Engineer: The target is a DUF1858 domain-containing protein from a Nitrospirota bacterium.

Target sequence: MLYNMPVPDGINADTKVSTLFREYPETIDYLLSLGLCECKDTIVMALKEVAKEKGMDLDKLLREVKSRVR

Starting minibinder: SDERKDAIRALIRRARELIRAYTGDSEAGRPVLKAVRQAMRRARRLLRRAEEGEVDEEDLEEAMVRLLIAIHRLKKLLRDS

Folding the sequences together gives this model.
Amino acid sequence: MLYNMPVPDGINADTKVSTLFREYPETIDYLLSLGLCECKDTIVMALKEVAKEKGMDLDKLLREVKSRVR
Amino acid sequence: SDERKDAIRALIRRARELIRAYTGDSEAGRPVLKAVRQAMRRARRLLRRAEEGEVDEEDLEEAMVRLLIAIHRLKKLLRDS
Repeated sequence: MLYNMPVPDGINADTKVSTLFREYPETIDYLLSLGLCECKDTIVMALKEVAKEKGMDLDKLLREVKSRVR
Repeated sequence: SDERKDAIRALIRRARELIRAYTGDSEAGRPVLKAVRQAMRRARRLLRRAEEGEVDEEDLEEAMVRLLIAIHRLKKLLRDS
């Protein structure tokens, strides 16, 4: 079986936190360190919404998330 | 959805396997195990309600995420022990 997931191209501004927890468990510790909770309010947020909510540079957030995925 | 319920069932099985593999008795390990068992209990309760035909998809997603996080932390504990 050839399965080639395009990491980090599969992670963008529209990627939801729940998808990251499910698909890229390497990101869990970082995402929780941002003050996100394990609740419904967090799991529906896209990364662009996380950046806005936490006052973060979206490009920096994307880079940090992608750097933890291999 | 059936796919989400199946994923939750698989995570519960995974969590049981990891709990059985953990032989430590550290202060750091106790809350990790408690969180895994709590996430499993919540997920099982929700799956039983789903068999009755009443399911909120966001509740299923939240249960799945809580399992994923708890399993992640237990796997780290096993790796470090």

Analyst: All the structures and binding outcomes here are computed predictions, not measurements.

Engineer: With the starting design as the template, what does H72F+K76R do in the binder's third helix?

Analyst: That candidate is predicted to bind more weakly. Arg76 keeps the salt bridge to target Asp29, and Phe72 still rests against target Ile28, but it cannot make the hydrogen bond that His72 gives Asp29. Losing that polar partner may be the cost.

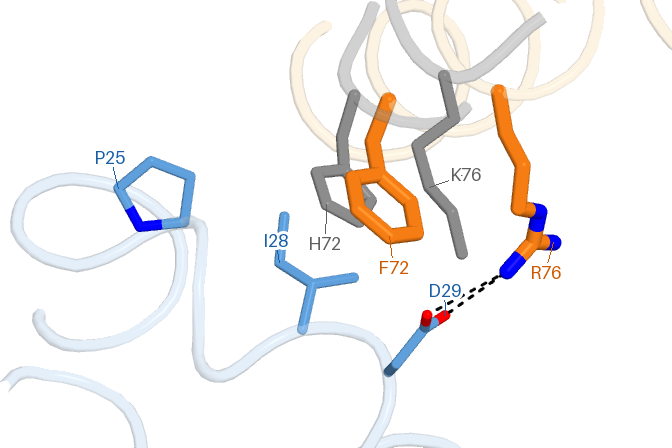
H72F+K76R beside target Ile28 and Asp29, with old side chains gray, new ones orange and target residues blue. The close-ups each come from a single predicted structure, whose polar contacts are dashed; the description keeps to bonds found in a majority of the models.

Engineer: What about E61Q+E62P, earlier in that helix?

Analyst: Weaker binding is predicted. Gln61 retains the hydrogen bond to target Ser18 but not the salt bridge to target Arg22, and binder Asp56 loses its bridge to target Lys40. Pro62 touches target Lys40 and Ile43, but proline lacks a backbone amide hydrogen and may distort the helix.

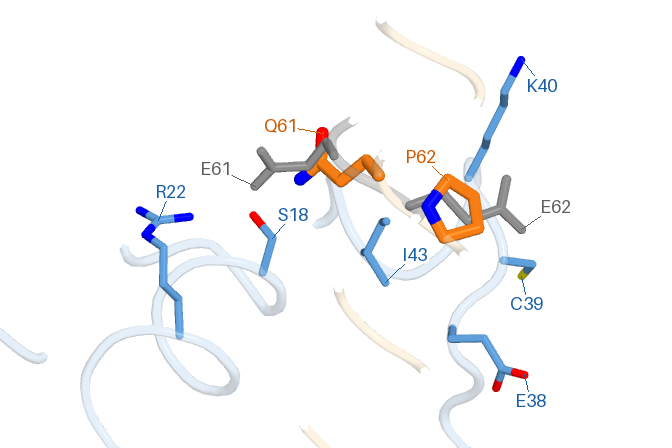
E61Q+E62P with target Ser18, Arg22, Lys40 and Ile43.

Engineer: How does E58S+E61Y fare?

Analyst: It is predicted to bind much more weakly, with no reliable pose. Serine may be too short to replace Glu58 against target Lys40, and tyrosine too bulky for Glu61's place by target Ser18 and Ile43.

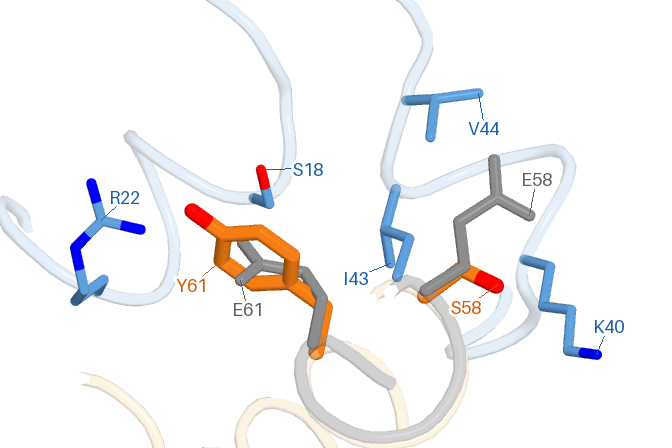
E58S+E61Y with target Ser18, Arg22, Lys40 and Ile43.

Engineer: And E62D+L68N?

Analyst: Predicted binding is far weaker, and the binder's placement is uncertain. In the template, Glu62 lies against target Lys40, while Leu68 covers target Phe21 and Arg22. A small polar amide probably makes a poor partner for that aromatic ring.

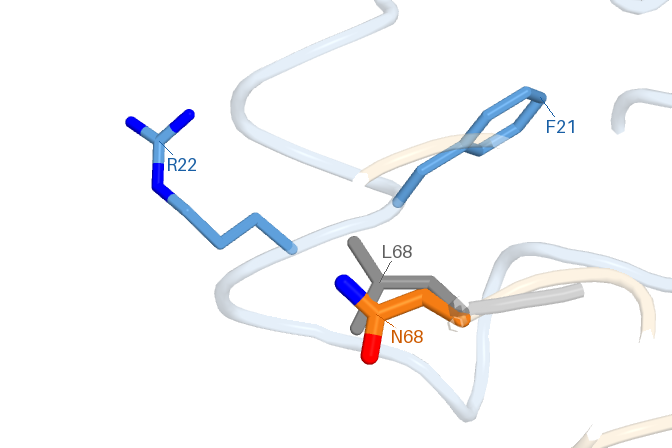
L68N beside target Phe21 and Arg22.

Engineer: What happens with E61N+I69H?

Analyst: This pair is predicted to bind much more weakly, without a dependable structure. The template's Ile69 sits among target Phe21, Ile28, Leu32 and Glu38, a mostly hydrophobic patch that may reject a polar ring. Shortening binder residue 61 could also contribute.

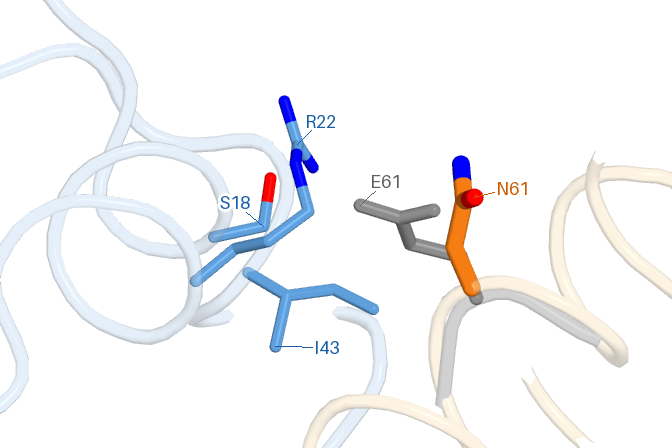
E61N laid onto the template's pose, near target Ser18, Arg22 and Ile43.

Engineer: Where does V65L+L68N land?

Analyst: It is predicted to bind more weakly. Leu65 keeps valine's contacts with target Phe21 and Ile43 but trades target Ser18 for Glu38, and binder Glu61 also lets go of Ser18. Asn68 only grazes the surface that leucine covers, which suggests a loss of useful hydrophobic packing.

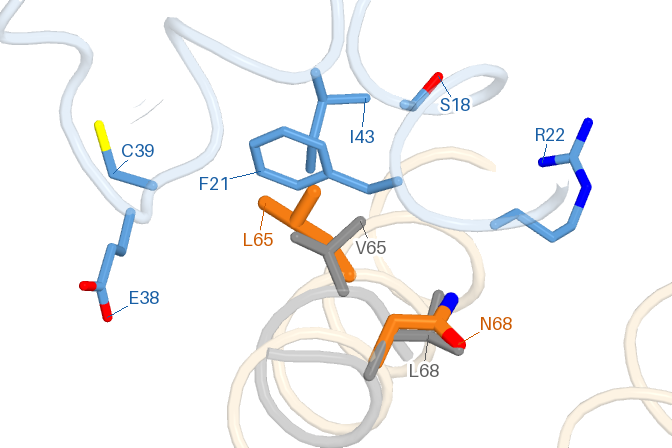
V65L+L68N with target Ser18, Phe21, Arg22, Glu38 and Ile43.

Engineer: What about E62V+L68F?

Analyst: The prediction is weaker binding, with no trustworthy pose to explain it. Valine removes the acid beside target Lys40 and is less favorable in a helix, while phenylalanine may not fit Leu68's place against target Phe21 and Arg22.

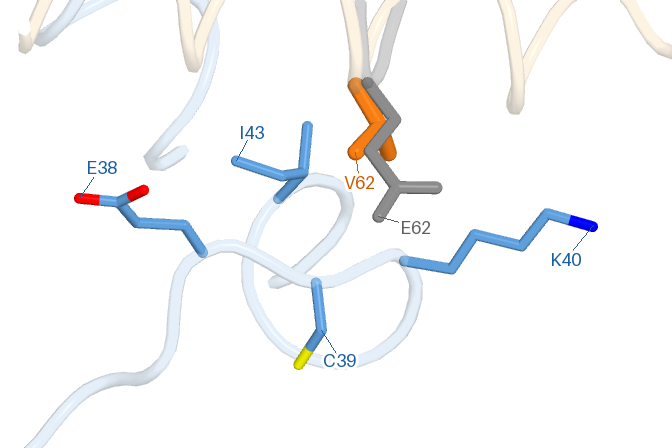
E62V near target Glu38, Lys40 and Ile43.

Engineer: How does V65R+H72V compare?

Analyst: This candidate is predicted to bind far more weakly, and its pose is unresolved. Val65 normally nestles against target Ser18, Phe21 and Ile43, where a long charged chain is probably hard to bury. Val72 also cannot supply histidine's hydrogen bond to target Asp29.

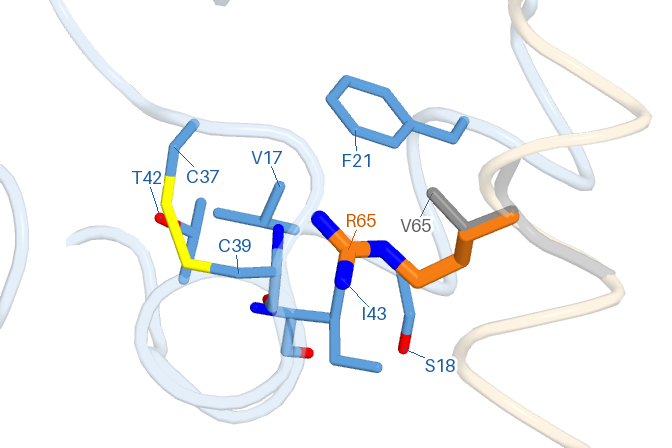
V65R laid onto the template's pose, among target Ser18, Phe21 and Ile43.

Engineer: And R66Y+I69R?

Analyst: Much weaker binding is predicted, with no clear docking position. Tyrosine cannot reproduce Arg66's salt bridge to target Glu38, and Arg69 would bring a charge against target Phe21 and Leu32. Either could be damaging.

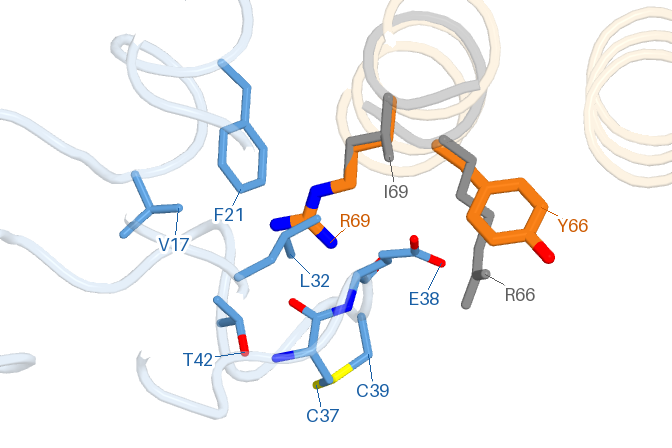
R66Y+I69R laid onto the template's pose, near target Phe21, Leu32 and Glu38.

Engineer: What does I69F do alone?

Analyst: By itself, it is predicted to bind much more weakly. No reliable pose emerges, but the loss belongs to this one mutation. Since phenylalanine is hydrophobic too, the patch around target Phe21, Ile28 and Leu32 seems to need isoleucine's size or shape as well.

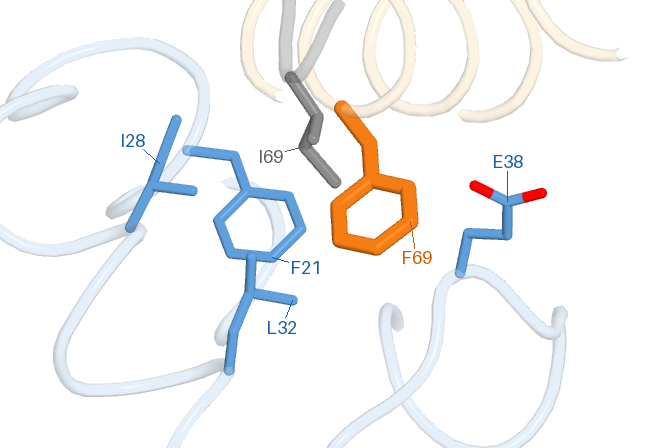
I69F among target Phe21, Ile28, Leu32 and Glu38.

Engineer: And I69Y?

Analyst: Predicted binding is again far weaker, and the placement is in doubt. Tyrosine adds a hydroxyl to the same ring, so it plausibly crowds the space that isoleucine fills.

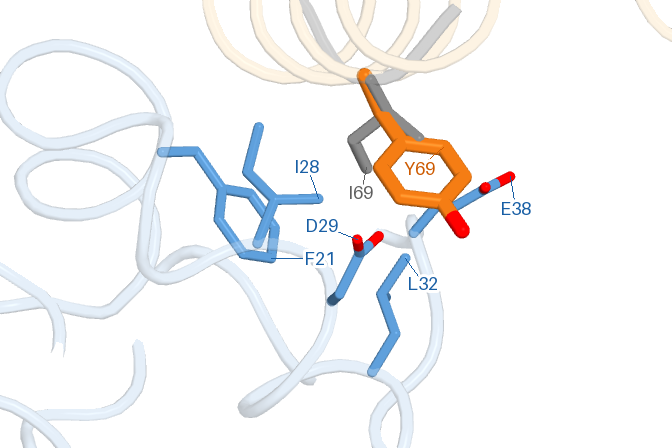
I69Y laid onto the template's pose, beside target Phe21, Ile28 and Leu32.

Engineer: What about R4Y+E58L, spanning the first and third helices?

Analyst: That candidate is predicted to bind more tightly and becomes the template. Where Glu58 meets only target Lys40, Leu58 also reaches target Ile43 and Val44. Tyr4 brushes target Arg22, whereas Arg4 has no steady contact. Binder Glu61 switches its salt bridge from target Arg22 to Lys16, and binder Asp56 loses its bridge to Lys40. The added hydrophobic packing is a likely benefit, though neither mutation is isolated.

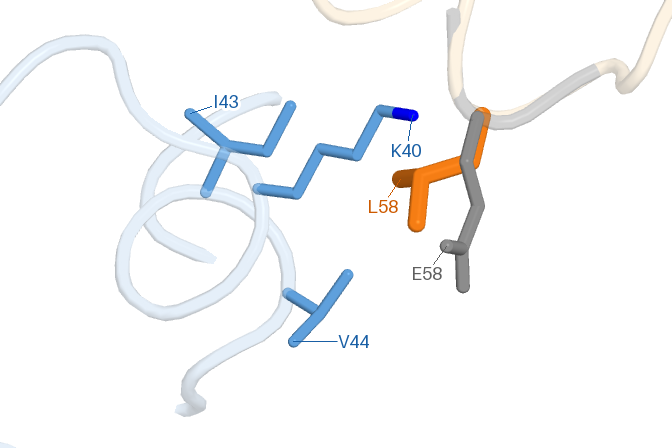
E58L beside target Lys40, Ile43 and Val44.

Engineer: On that template, how does L68K+I69F do?

Analyst: It is predicted to bind much more weakly, with no settled pose. Leu68 and Ile69 both lean on target Phe21. I69F is already costly alone, and lysine would add a positive charge near target Arg22, although its share is unknown.

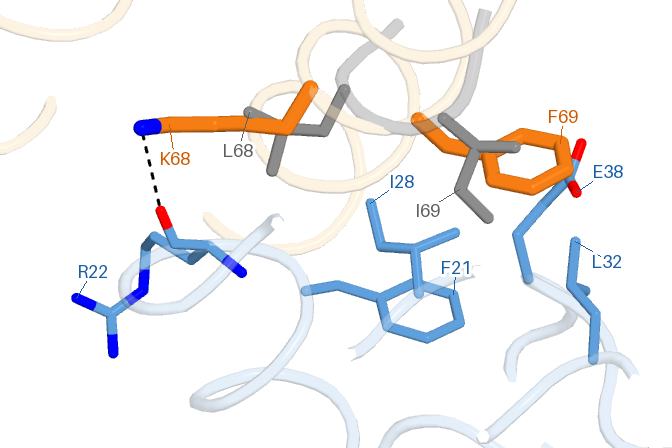
L68K+I69F with target Phe21, Arg22, Ile28 and Leu32.

Engineer: What comes of E62D+I69E?

Analyst: Far weaker binding is predicted, in a different pose. Asp62 loses the contact with target Lys40, and Glu69 leaves target Phe21, Leu32 and Glu38, merely skimming target Cys37. An acid probably suits neither the hydrophobic patch nor its acidic neighbor.

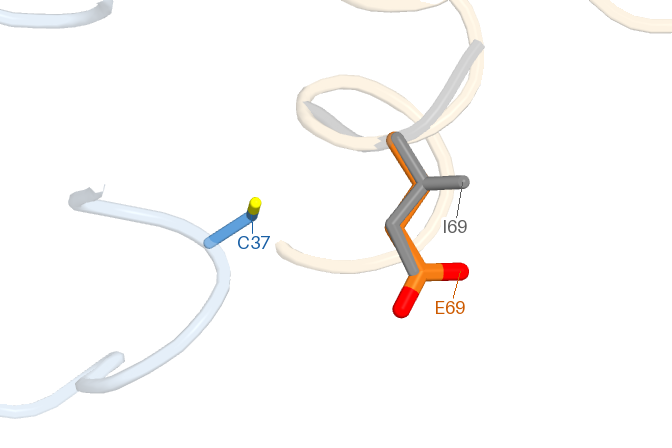
I69E near target Cys37, with the old binder laid onto the new pose.

Engineer: What does L68I change?

Analyst: The candidate is predicted to bind more tightly, so Ile68 joins the template. It touches target Phe21 and Arg22 just as leucine does, while binder Glu61 regains its salt bridge to Arg22. Branching nearer the backbone may improve the fit, but the contacts do not settle the reason.

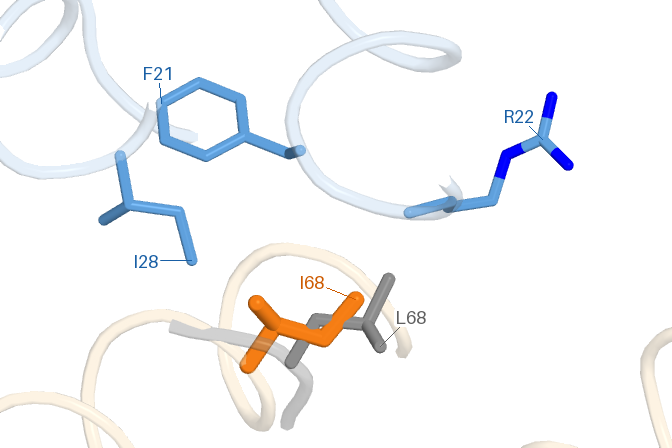
L68I beside target Phe21, Arg22 and Ile28.

Engineer: How about E61L+M64L?

Analyst: Tighter binding is predicted, and both mutations carry forward. Leu61 gives up glutamate's salt bridges to target Lys16 and Arg22 and its hydrogen bond to target Ser18, settling against Ser18 and target Ile43 instead. Leu64 lies along Arg22 as methionine does, and binder Leu58 loses touch with target Val44. Exposed polar bonds compete with water, so nonpolar packing may be worth more here, though either leucine could supply the gain.

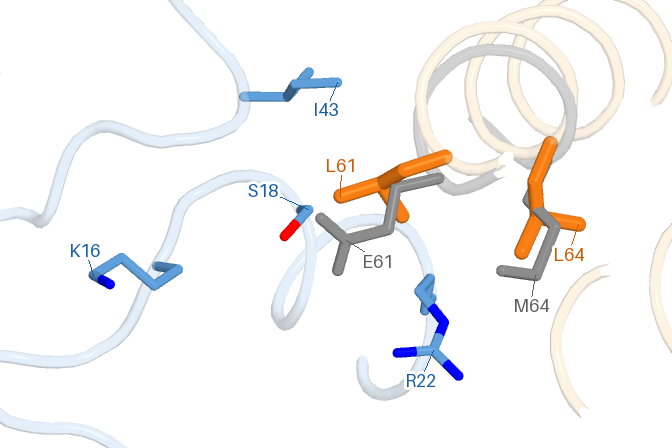
E61L+M64L with target Lys16, Ser18, Arg22 and Ile43.

Engineer: And D59Q+I69K?

Analyst: This one is predicted to bind much more weakly, and the pose changes. Neither new residue holds a steady contact, so Asp59's salt bridge to target Lys40 is gone, along with Ile69's packing on target Phe21, Leu32 and Glu38. The cost of burying lysine is a plausible cause.

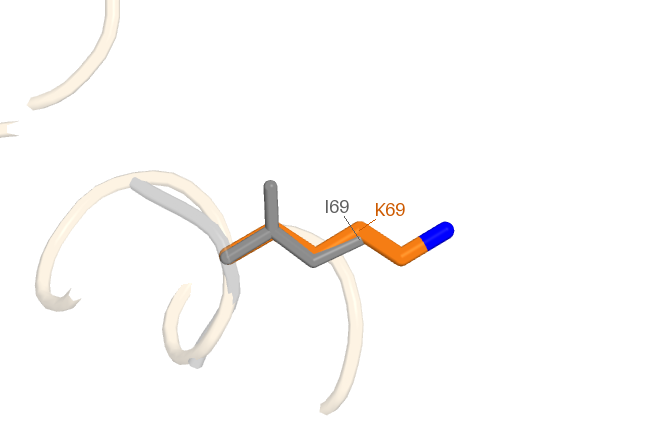
I69K with the old binder laid onto the new pose and no target residue close enough to draw.

Engineer: Which design is best overall?

Analyst: The one carrying R4Y+E58L+E61L+M64L+L68I, which is predicted to bind much more tightly than the start and has a confidently modelled interface.

Its sequence: SDEYKDAIRALIRRARELIRAYTGDSEAGRPVLKAVRQAMRRARRLLRRAEEGEVDELDLLEALVRLIIAIHRLKKLLRDS

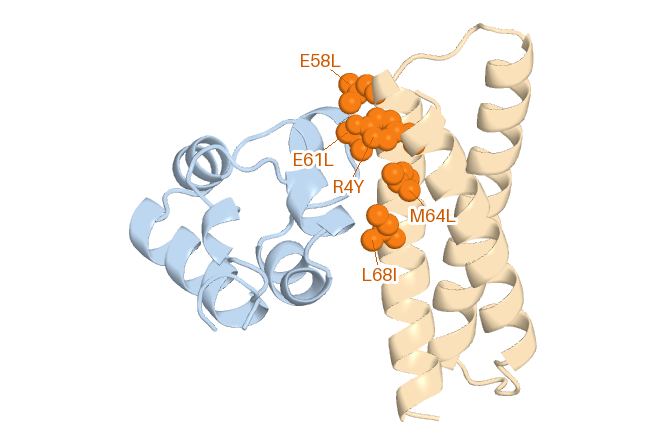
The whole final complex, with the target pale blue, the binder pale orange and side chains that differ from the start as orange spheres.

Engineer: What does this target want from a binder?

Analyst: The predictions favor an aliphatic face on the binder's third helix. Val65, Ile68 and Ile69 surround target Phe21, with Ile69 also reaching target Leu32. Leu58 and Leu61 cover target Ile43, while Leu64 and the first helix's Tyr4 rest against target Arg22.

Around that core, the favored design keeps its polar partners. Binder Asp59 and Glu62 meet target Lys40, binder Arg66 pairs with target Glu38, and binder His72 and Lys76 engage target Asp29.

Above all, the predictions favor keeping Ile69: aromatic replacements are very costly alone, as is every pair placing a polar or charged residue there. With less certainty, because the mutations come in pairs, they also argue against arginine at binder position 65, proline at 62, polar or aromatic side chains at 68, and nonpolar ones at 72.